# Minibinder edits against a Mycolicibacterium diguanylate cyclase

The target is a diguanylate cyclase from Mycolicibacterium, possibly a single domain of it.

Target sequence: MTLLHGLTALPVLEWMDVPVLGLARDGTIVFANWAFADMLGHTPELVLTLTYPEIFGPVTDGRSPIAAMQDNADHVVQLAHLDGTAVQAKVGGTLVVAEDELALTSFDDITEQFWVEEL

Starting binder: SREIERFFDRQLDELLRRAFDEDGNLNVDELERAIEEVIEAVDLKDPAVKKGLEKLIESFFRVLEERAMENPSVRRNAWEAVRFLLEVLERLN

Computed backbone of the complex, before any changes:
Amino acid sequence: MTLLHGLTALPVLEWMDVPVLGLARDGTIVFANWAFADMLGHTPELVLTLTYPEIFGPVTDGRSPIAAMQDNADHVVQLAHLDGTAVQAKVGGTLVVAEDELALTSFDDITEQFWVEEL
Amino acid sequence: SREIERFFDRQLDELLRRAFDEDGNLNVDELERAIEEVIEAVDLKDPAVKKGLEKLIESFFRVLEERAMENPSVRRNAWEAVRFLLEVLERLN
Repeated sequence: MTLLHGLTALPVLEWMDVPVLGLARDGTIVFANWAFADMLGHTPELVLTLTYPEIFGPVTDGRSPIAAMQDNADHVVQLAHLDGTAVQAKVGGTLVVAEDELALTSFDDITEQFWVEEL
Repeated sequence: SREIERFFDRQLDELLRRAFDEDGNLNVDELERAIEEVIEAVDLKDPAVKKGLEKLIESFFRVLEERAMENPSVRRNAWEAVRFLLEVLERLN
């Protein structure tokens, strides 16, 4: 939360229907809005207690979490839901601000679309 | 400073008229064009102008919050507007 202090955009980010996650340079989760948390069955407070690998799985090729997120733009990733199931989400663009200390990434939950098309 | 304040007051009024249509829906393309026009019309090296633009964007975020609370279309489209405006603010640093 302190990485976003001084931003008048914060209430807009919190209220948006678009799932948004904020990562610090070291991959620590420092922001999550309600749309993101609801997608995973969490609250924003619970999401802030999780690590990147707990949600996205480990990064196995040496990339930072921010770099992995930037590279995943327009790709579908699997996110860990609280109940142990996977959420399929298309990764949107990543906005890197504050001299690369903060990355904001949007997501589009396509879990229902994914399963419908499999039928 | 007073002249700069009056300019940015007028720009805020224009920005709000262009960014939101008659139904209250957010038009991100018009928002972007309006902000770019303001940037082209001023000298951003002047600290008073930089501050005026920052206050303009902050004022717009407050309106955007209000409109998003009441309009699902704004909530769905607000991310692109927020992204653009944050990029403008980064440029001012």

All structures and effects on binding here are computed rather than measured, each verdict resting on how a structure prediction model rates the interface.

(1) The first mutant changes the binder from E to Q at position 58, in its third helix, and L to F at position 86, in its fourth. E58 touches target T8, and L86 touches target L95. The pair is predicted to weaken binding, so the starting design remains the incumbent. Q58 only grazes T8. F86 adds target A9 and V97, but binder R83 and E87 lose L95, and binder E90 loses V97. The larger ring may push its own helix off the target's strands.

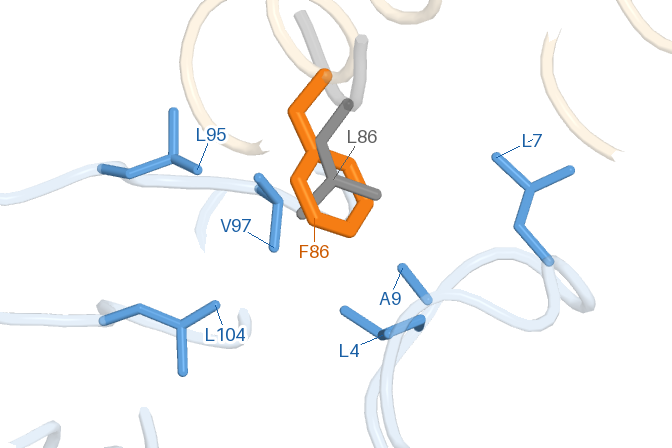
L to F at position 86 near target A9, L95 and V97, with the old side chain gray, the new one orange and target residues blue. Throughout, dashed lines are the polar contacts of just the one model drawn; a bond that most other predictions lack is treated as absent in the text.

(2) Next come F to L at position 61 and W to F at position 79. F61 rests on target T8 and A9. W79, in the fourth helix, lies among target L13, M16, V18, V20, L104 and S106 and hydrogen bonds to S106. By the score, the mutant is far inferior. No reliable complex emerges. Phenylalanine is smaller than tryptophan and lacks its ring NH, a plausible cause, although the edit at 61 may contribute.

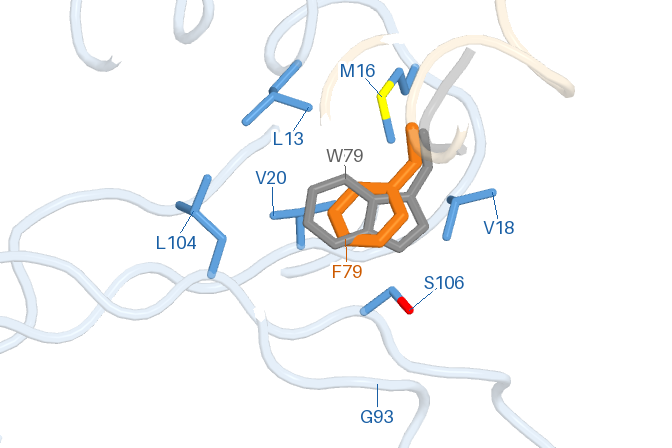
W to F at position 79 among target L13, M16, V18, V20, L104 and S106.

(3) F to L at position 61 now accompanies L to V at position 86, altering the contacts with target T8 and A9 and with target L95, respectively. Binding is predicted to weaken. L61 moves to target V12, while V86 touches L95 and V97. Binder E65 gains V12 and binder L89 gains target H5, yet these additions apparently do not compensate for two smaller hydrophobic side chains.

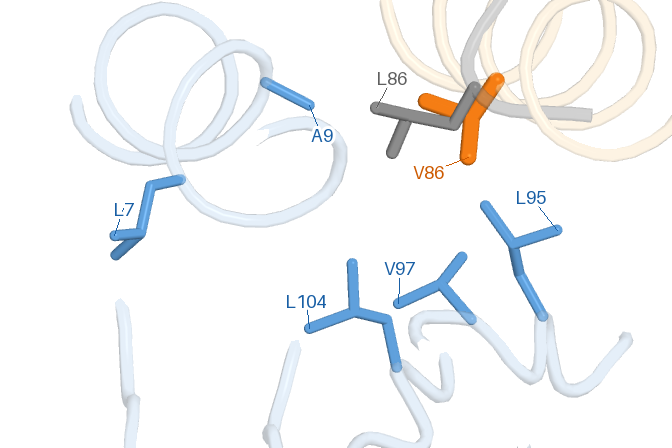
L to V at position 86 near target A9, L95 and V97.

(4) Two fourth-helix residues change: R to K at position 75 and E to L at position 87. R75 touches target W15 and holds target D17 by a salt bridge and a backbone hydrogen bond; E87 touches target L95. The mutant scores about level with the incumbent, which stays. K75 meets W15, M16 and D17 without either polar link, and L87 keeps L95. Binder M69 loses W15, and binder W79 loses target L104. Retaining a positive charge near D17 may soften these losses.

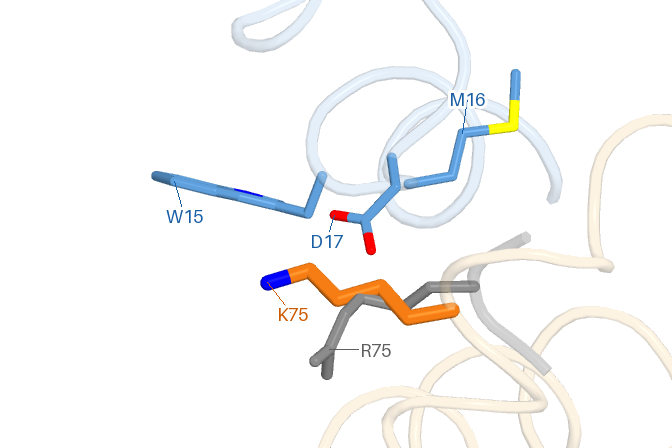
R to K at position 75 beside target W15, M16 and D17.

(5) This mutant carries N to E at position 25, a loop site with no lasting target contact, and M to E at position 69, a third-helix site against target W15. Predicted binding is essentially unchanged, and neither edit is kept. E25 makes no stable contact either, and E69 still touches W15, suggesting that this position does not need a hydrophobic residue.

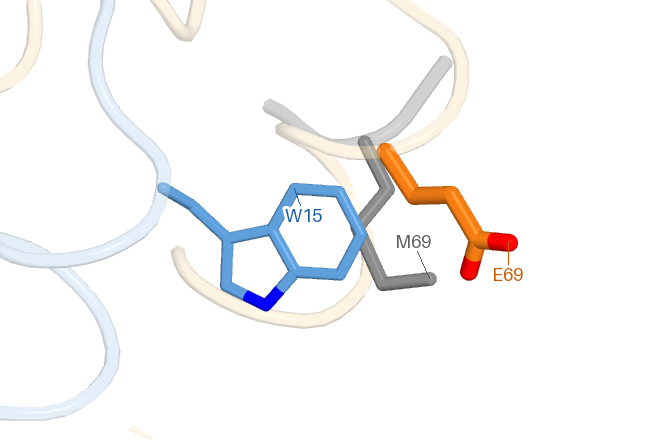
M to E at position 69 beside target W15.

(6) The edits are R to P at position 75, the partner of target W15 and D17, and L to N at position 86, the partner of target L95. They are predicted to weaken binding severely. The binder has no dependable placement. Proline removes the charge and backbone NH and can distort a helix, while asparagine sets a polar amide against a hydrophobic surface. Either could be responsible.

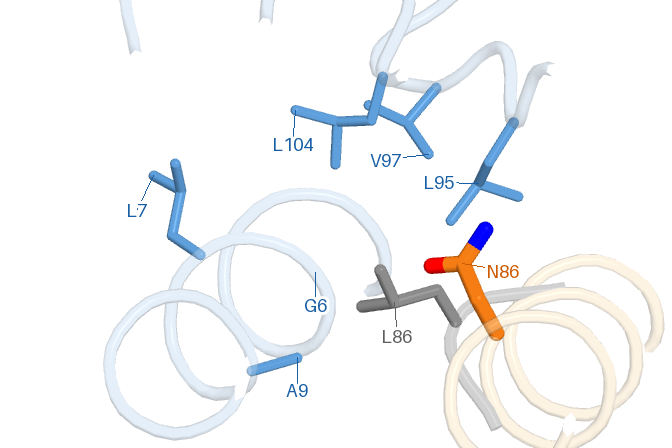
L to N at position 86 near target A9, L95 and V97.

(7) In the third helix, E to K at position 65 joins M to Q at position 69. The old residues touch target P11 and W15, respectively. The result is far inferior by the score, with no trustworthy model of the complex. Since glutamate is tolerated at 69, suspicion falls on the charge reversal at 65, though no contact explains it.

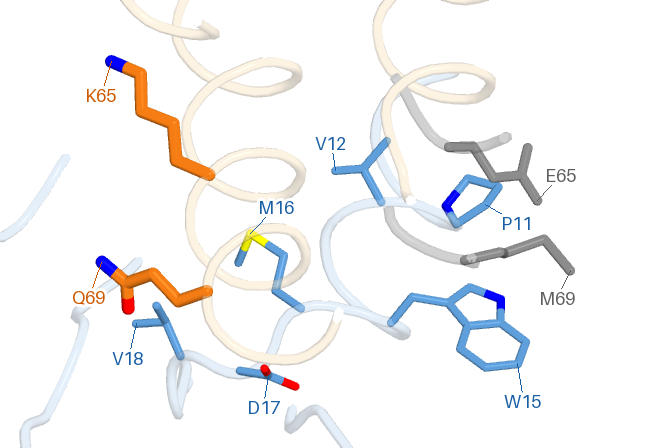
E to K at position 65 and M to Q at position 69, overlaid on the earlier design's pose near target P11, V12 and W15.

(8) M to Q at position 69, beside target W15, is now paired with A to V at position 68, a third-helix site with no consistent target contact. This mutant is predicted to strengthen binding greatly and becomes the incumbent. V68 nestles against target W15 and M16, while Q69 only brushes W15. Valine's two extra carbons probably fill a hydrophobic gap that alanine leaves open, although neither edit is tested alone.

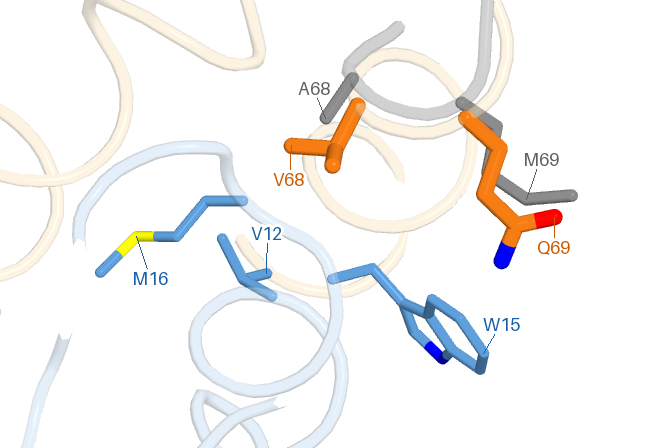
A to V at position 68 and M to Q at position 69 beside target V12, W15 and M16.

(9) The binder receives F to Y at position 61, over target T8 and A9, and E to A at position 90. E90, late in the fourth helix, touches target V97 and hydrogen bonds to the backbone of target A98. Against the new incumbent, the mutant is inferior by the score. Y61 keeps both partners, whereas A90 has none. The lost hydrogen bond may matter, as may the cost of accommodating tyrosine's hydroxyl.

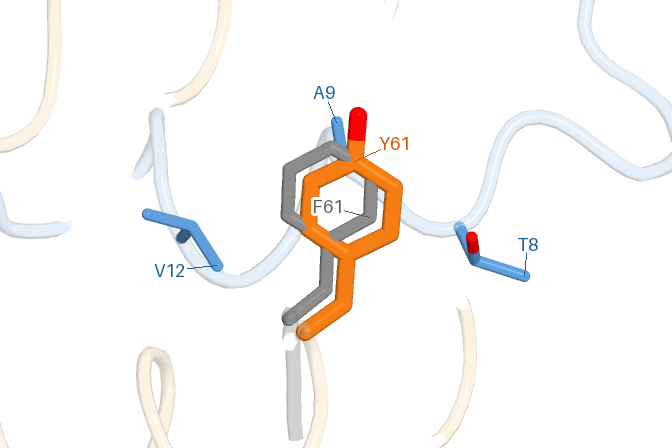
F to Y at position 61 beside target T8, A9 and V12.

(10) L to F at position 12, a first-helix site with no regular target contact, comes with F to L at position 61, against target T8 and A9. Weaker binding is predicted. F12 also makes no lasting contact, and L61 retains both partners, so the contacts offer no explanation. All three mutants with L61 fare worse, which suggests, without isolating the edit, that the flat ring fits better.

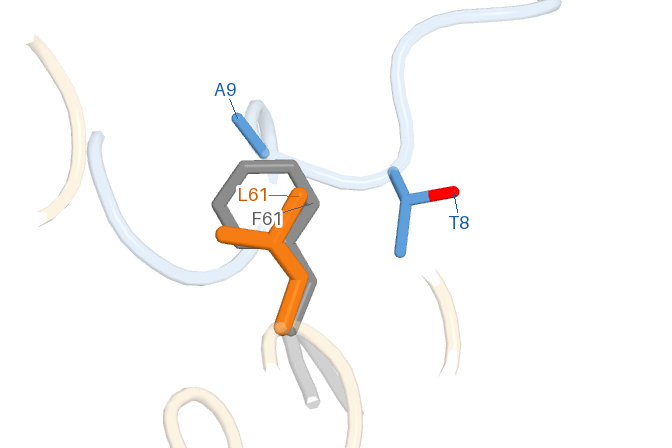
F to L at position 61 beside target T8 and A9.

(11) The edits are E to D at position 58, which touches target T8, and P to A at position 72, which grazes target D17 from the start of the fourth helix. Superior by the score, this mutant takes over as the incumbent. D58 shifts to target H5, binder E54 gains target M1, and A72 still only grazes D17. The shorter acid may seat the third helix better against the target's N terminus, or replacing proline may relax the backbone.

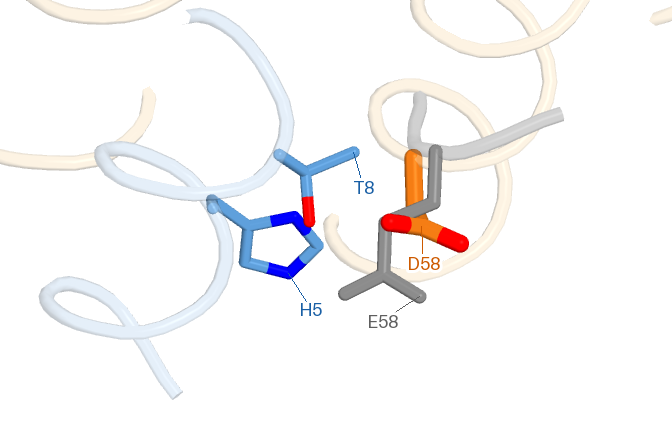
E to D at position 58 near target H5 and T8.

(12) A to V at position 72, at the fringe of target D17, is combined with R to M at position 75. In the incumbent, R75 touches target M16 and D17 and forms a backbone hydrogen bond with the latter. Predicted binding weakens sharply. M75 preserves these contacts, V72 loses D17, and binder Q69 settles against target W15. Farther away, binder E54 loses target M1, and binder N93 loses its hydrogen bond to target T2. Removing the positive charge near D17 may be costly, but the local contacts hardly account for so large a drop.

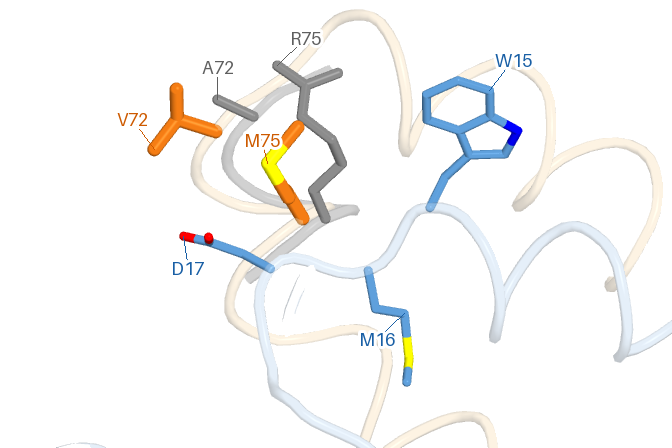
R to M at position 75 and A to V at position 72 near target W15, M16 and D17.

(13) Two rings are introduced: Q to F at position 69, which brushes target W15, and R to F at position 83, which touches target L95 from the fourth helix. The score barely moves, and the incumbent stands. F69 lies against W15, and F83 spans target G93, T94 and L95. However, binder E54 loses target M1 and H5, and binder L89 loses H5, so the gains and losses may cancel.

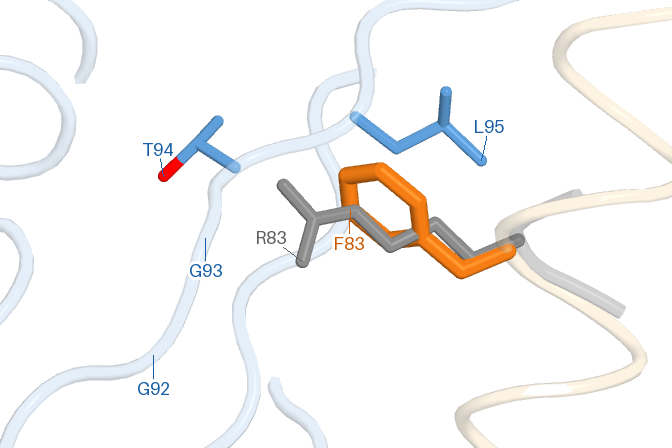
R to F at position 83 beside target G92, G93, T94 and L95.

(14) This mutant has W to L at position 79, in the pocket between target L13, M16, V18, V20, L104 and S106, and N to L at position 93. N93, the binder's last residue, hydrogen bonds to target T2. A large weakening of binding is predicted, and the complex cannot be modelled with confidence. Neither leucine side chain can hydrogen bond. As in mutant 2, a smaller residue at 79 probably underfills the pocket, though again a second edit is present.

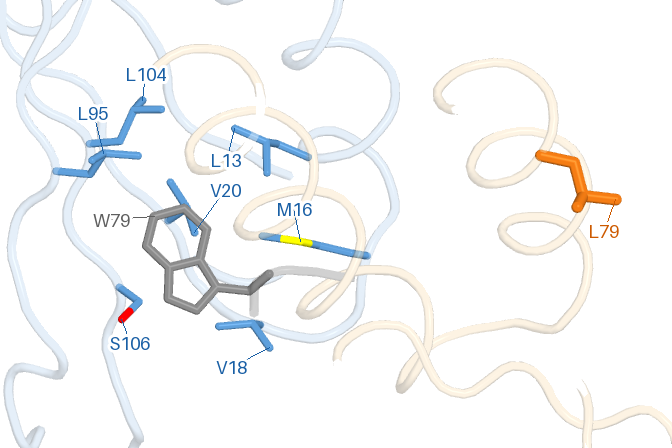
W to L at position 79, overlaid on the earlier design's pose among target L13, M16, V18, V20, L104 and S106.

(15) E to W at position 54 and D to T at position 58 replace two acids in the third helix. E54 touches target M1 and H5, and D58 touches H5. The mutant proves inferior by the score. Both new residues turn to target L7 instead. Acids may better suit the histidine and the chain's N terminus, although glutamine at 58 in mutant 1 is the only other hint, and that too is a paired edit.

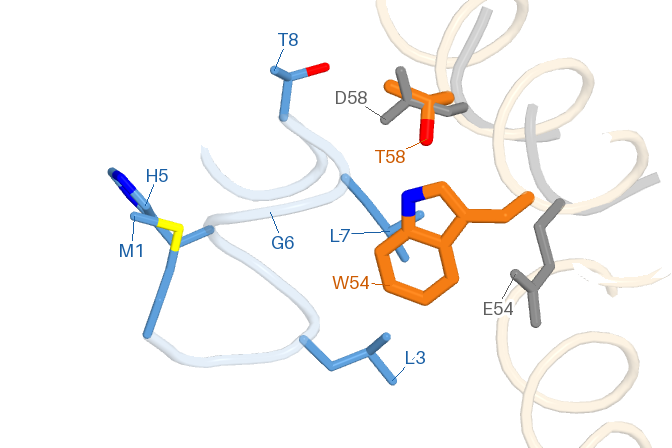
E to W at position 54 and D to T at position 58 near target M1, H5, L7 and T8.

(16) R to V at position 75, against target M16 and D17, is paired with R to H at position 83, against target L95. Together they are predicted to weaken binding markedly. No convincing arrangement of the two chains results. Position 83 accepts phenylalanine in mutant 13, whereas every mutant lacking a positive charge at 75 falls steeply, making V75 the likelier cause.

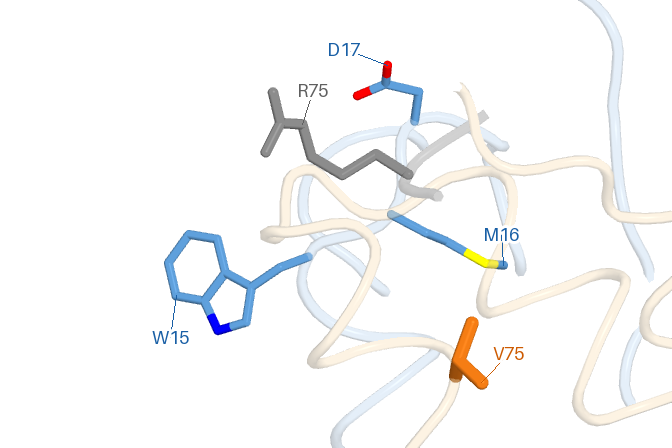
R to V at position 75, overlaid on the earlier design's pose beside target W15, M16 and D17.

(17) The edits are E to H at position 54, beside target M1 and H5, and V to W at position 68, against target W15 and M16. By the score, this pair is far inferior to the incumbent. The binder's position becomes uncertain. Tryptophan is probably too bulky for a gap that suits valine, and losing the acid at 54 may add to the cost.

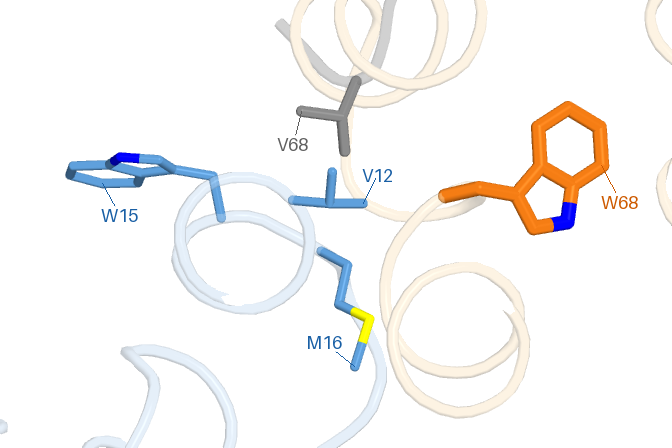
V to W at position 68, overlaid on the earlier design's pose beside target V12, W15 and M16.

The best design overall is mutant 11, which carries D58, V68, Q69 and A72. It is far superior to the starting binder by the score, and its interface is predicted with confidence.

Final binder: SREIERFFDRQLDELLRRAFDEDGNLNVDELERAIEEVIEAVDLKDPAVKKGLEKLIDSFFRVLEERVQENASVRRNAWEAVRFLLEVLERLN

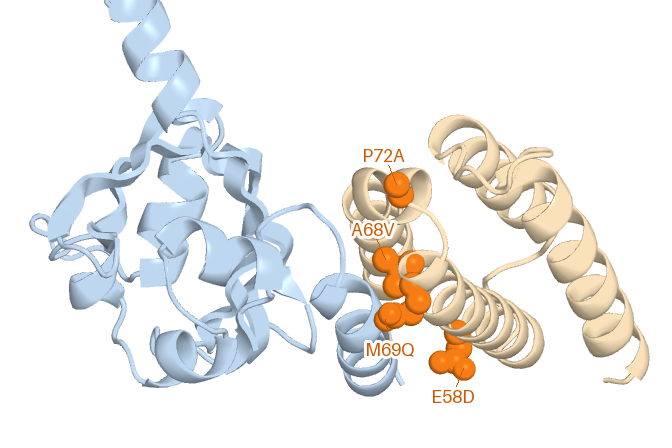
The whole final complex, with the target pale blue, the binder pale orange and the side chains that differ from the start as orange spheres.

The predictions favor a binder whose third and fourth helices cover the target's N-terminal helical region, the M16 to V18 loop and the neighboring strands. Because the edits come in pairs, each preference is an inference. At the center, binder W79 fills a largely hydrophobic pocket and hydrogen bonds to target S106. Around it, the predictions favor phenylalanine at 61 over target T8 and A9, a compact valine at 68 against target W15 and M16, and leucine at 86 against target A9, L95 and V97. Binder L64, A78 and V82 complete this nonpolar face but are untested.

At the edges, the predictions favor arginine or lysine at binder position 75 near target D17, acids at 54 and 58 near target M1 and H5, and keeping binder E65 and E90. Positions 69, 83 and 87 appear more tolerant. The changes to avoid are shrinking W79, replacing F61 or L86, putting a bulky ring at 68, removing the charge at 75 and reversing the charge at 65.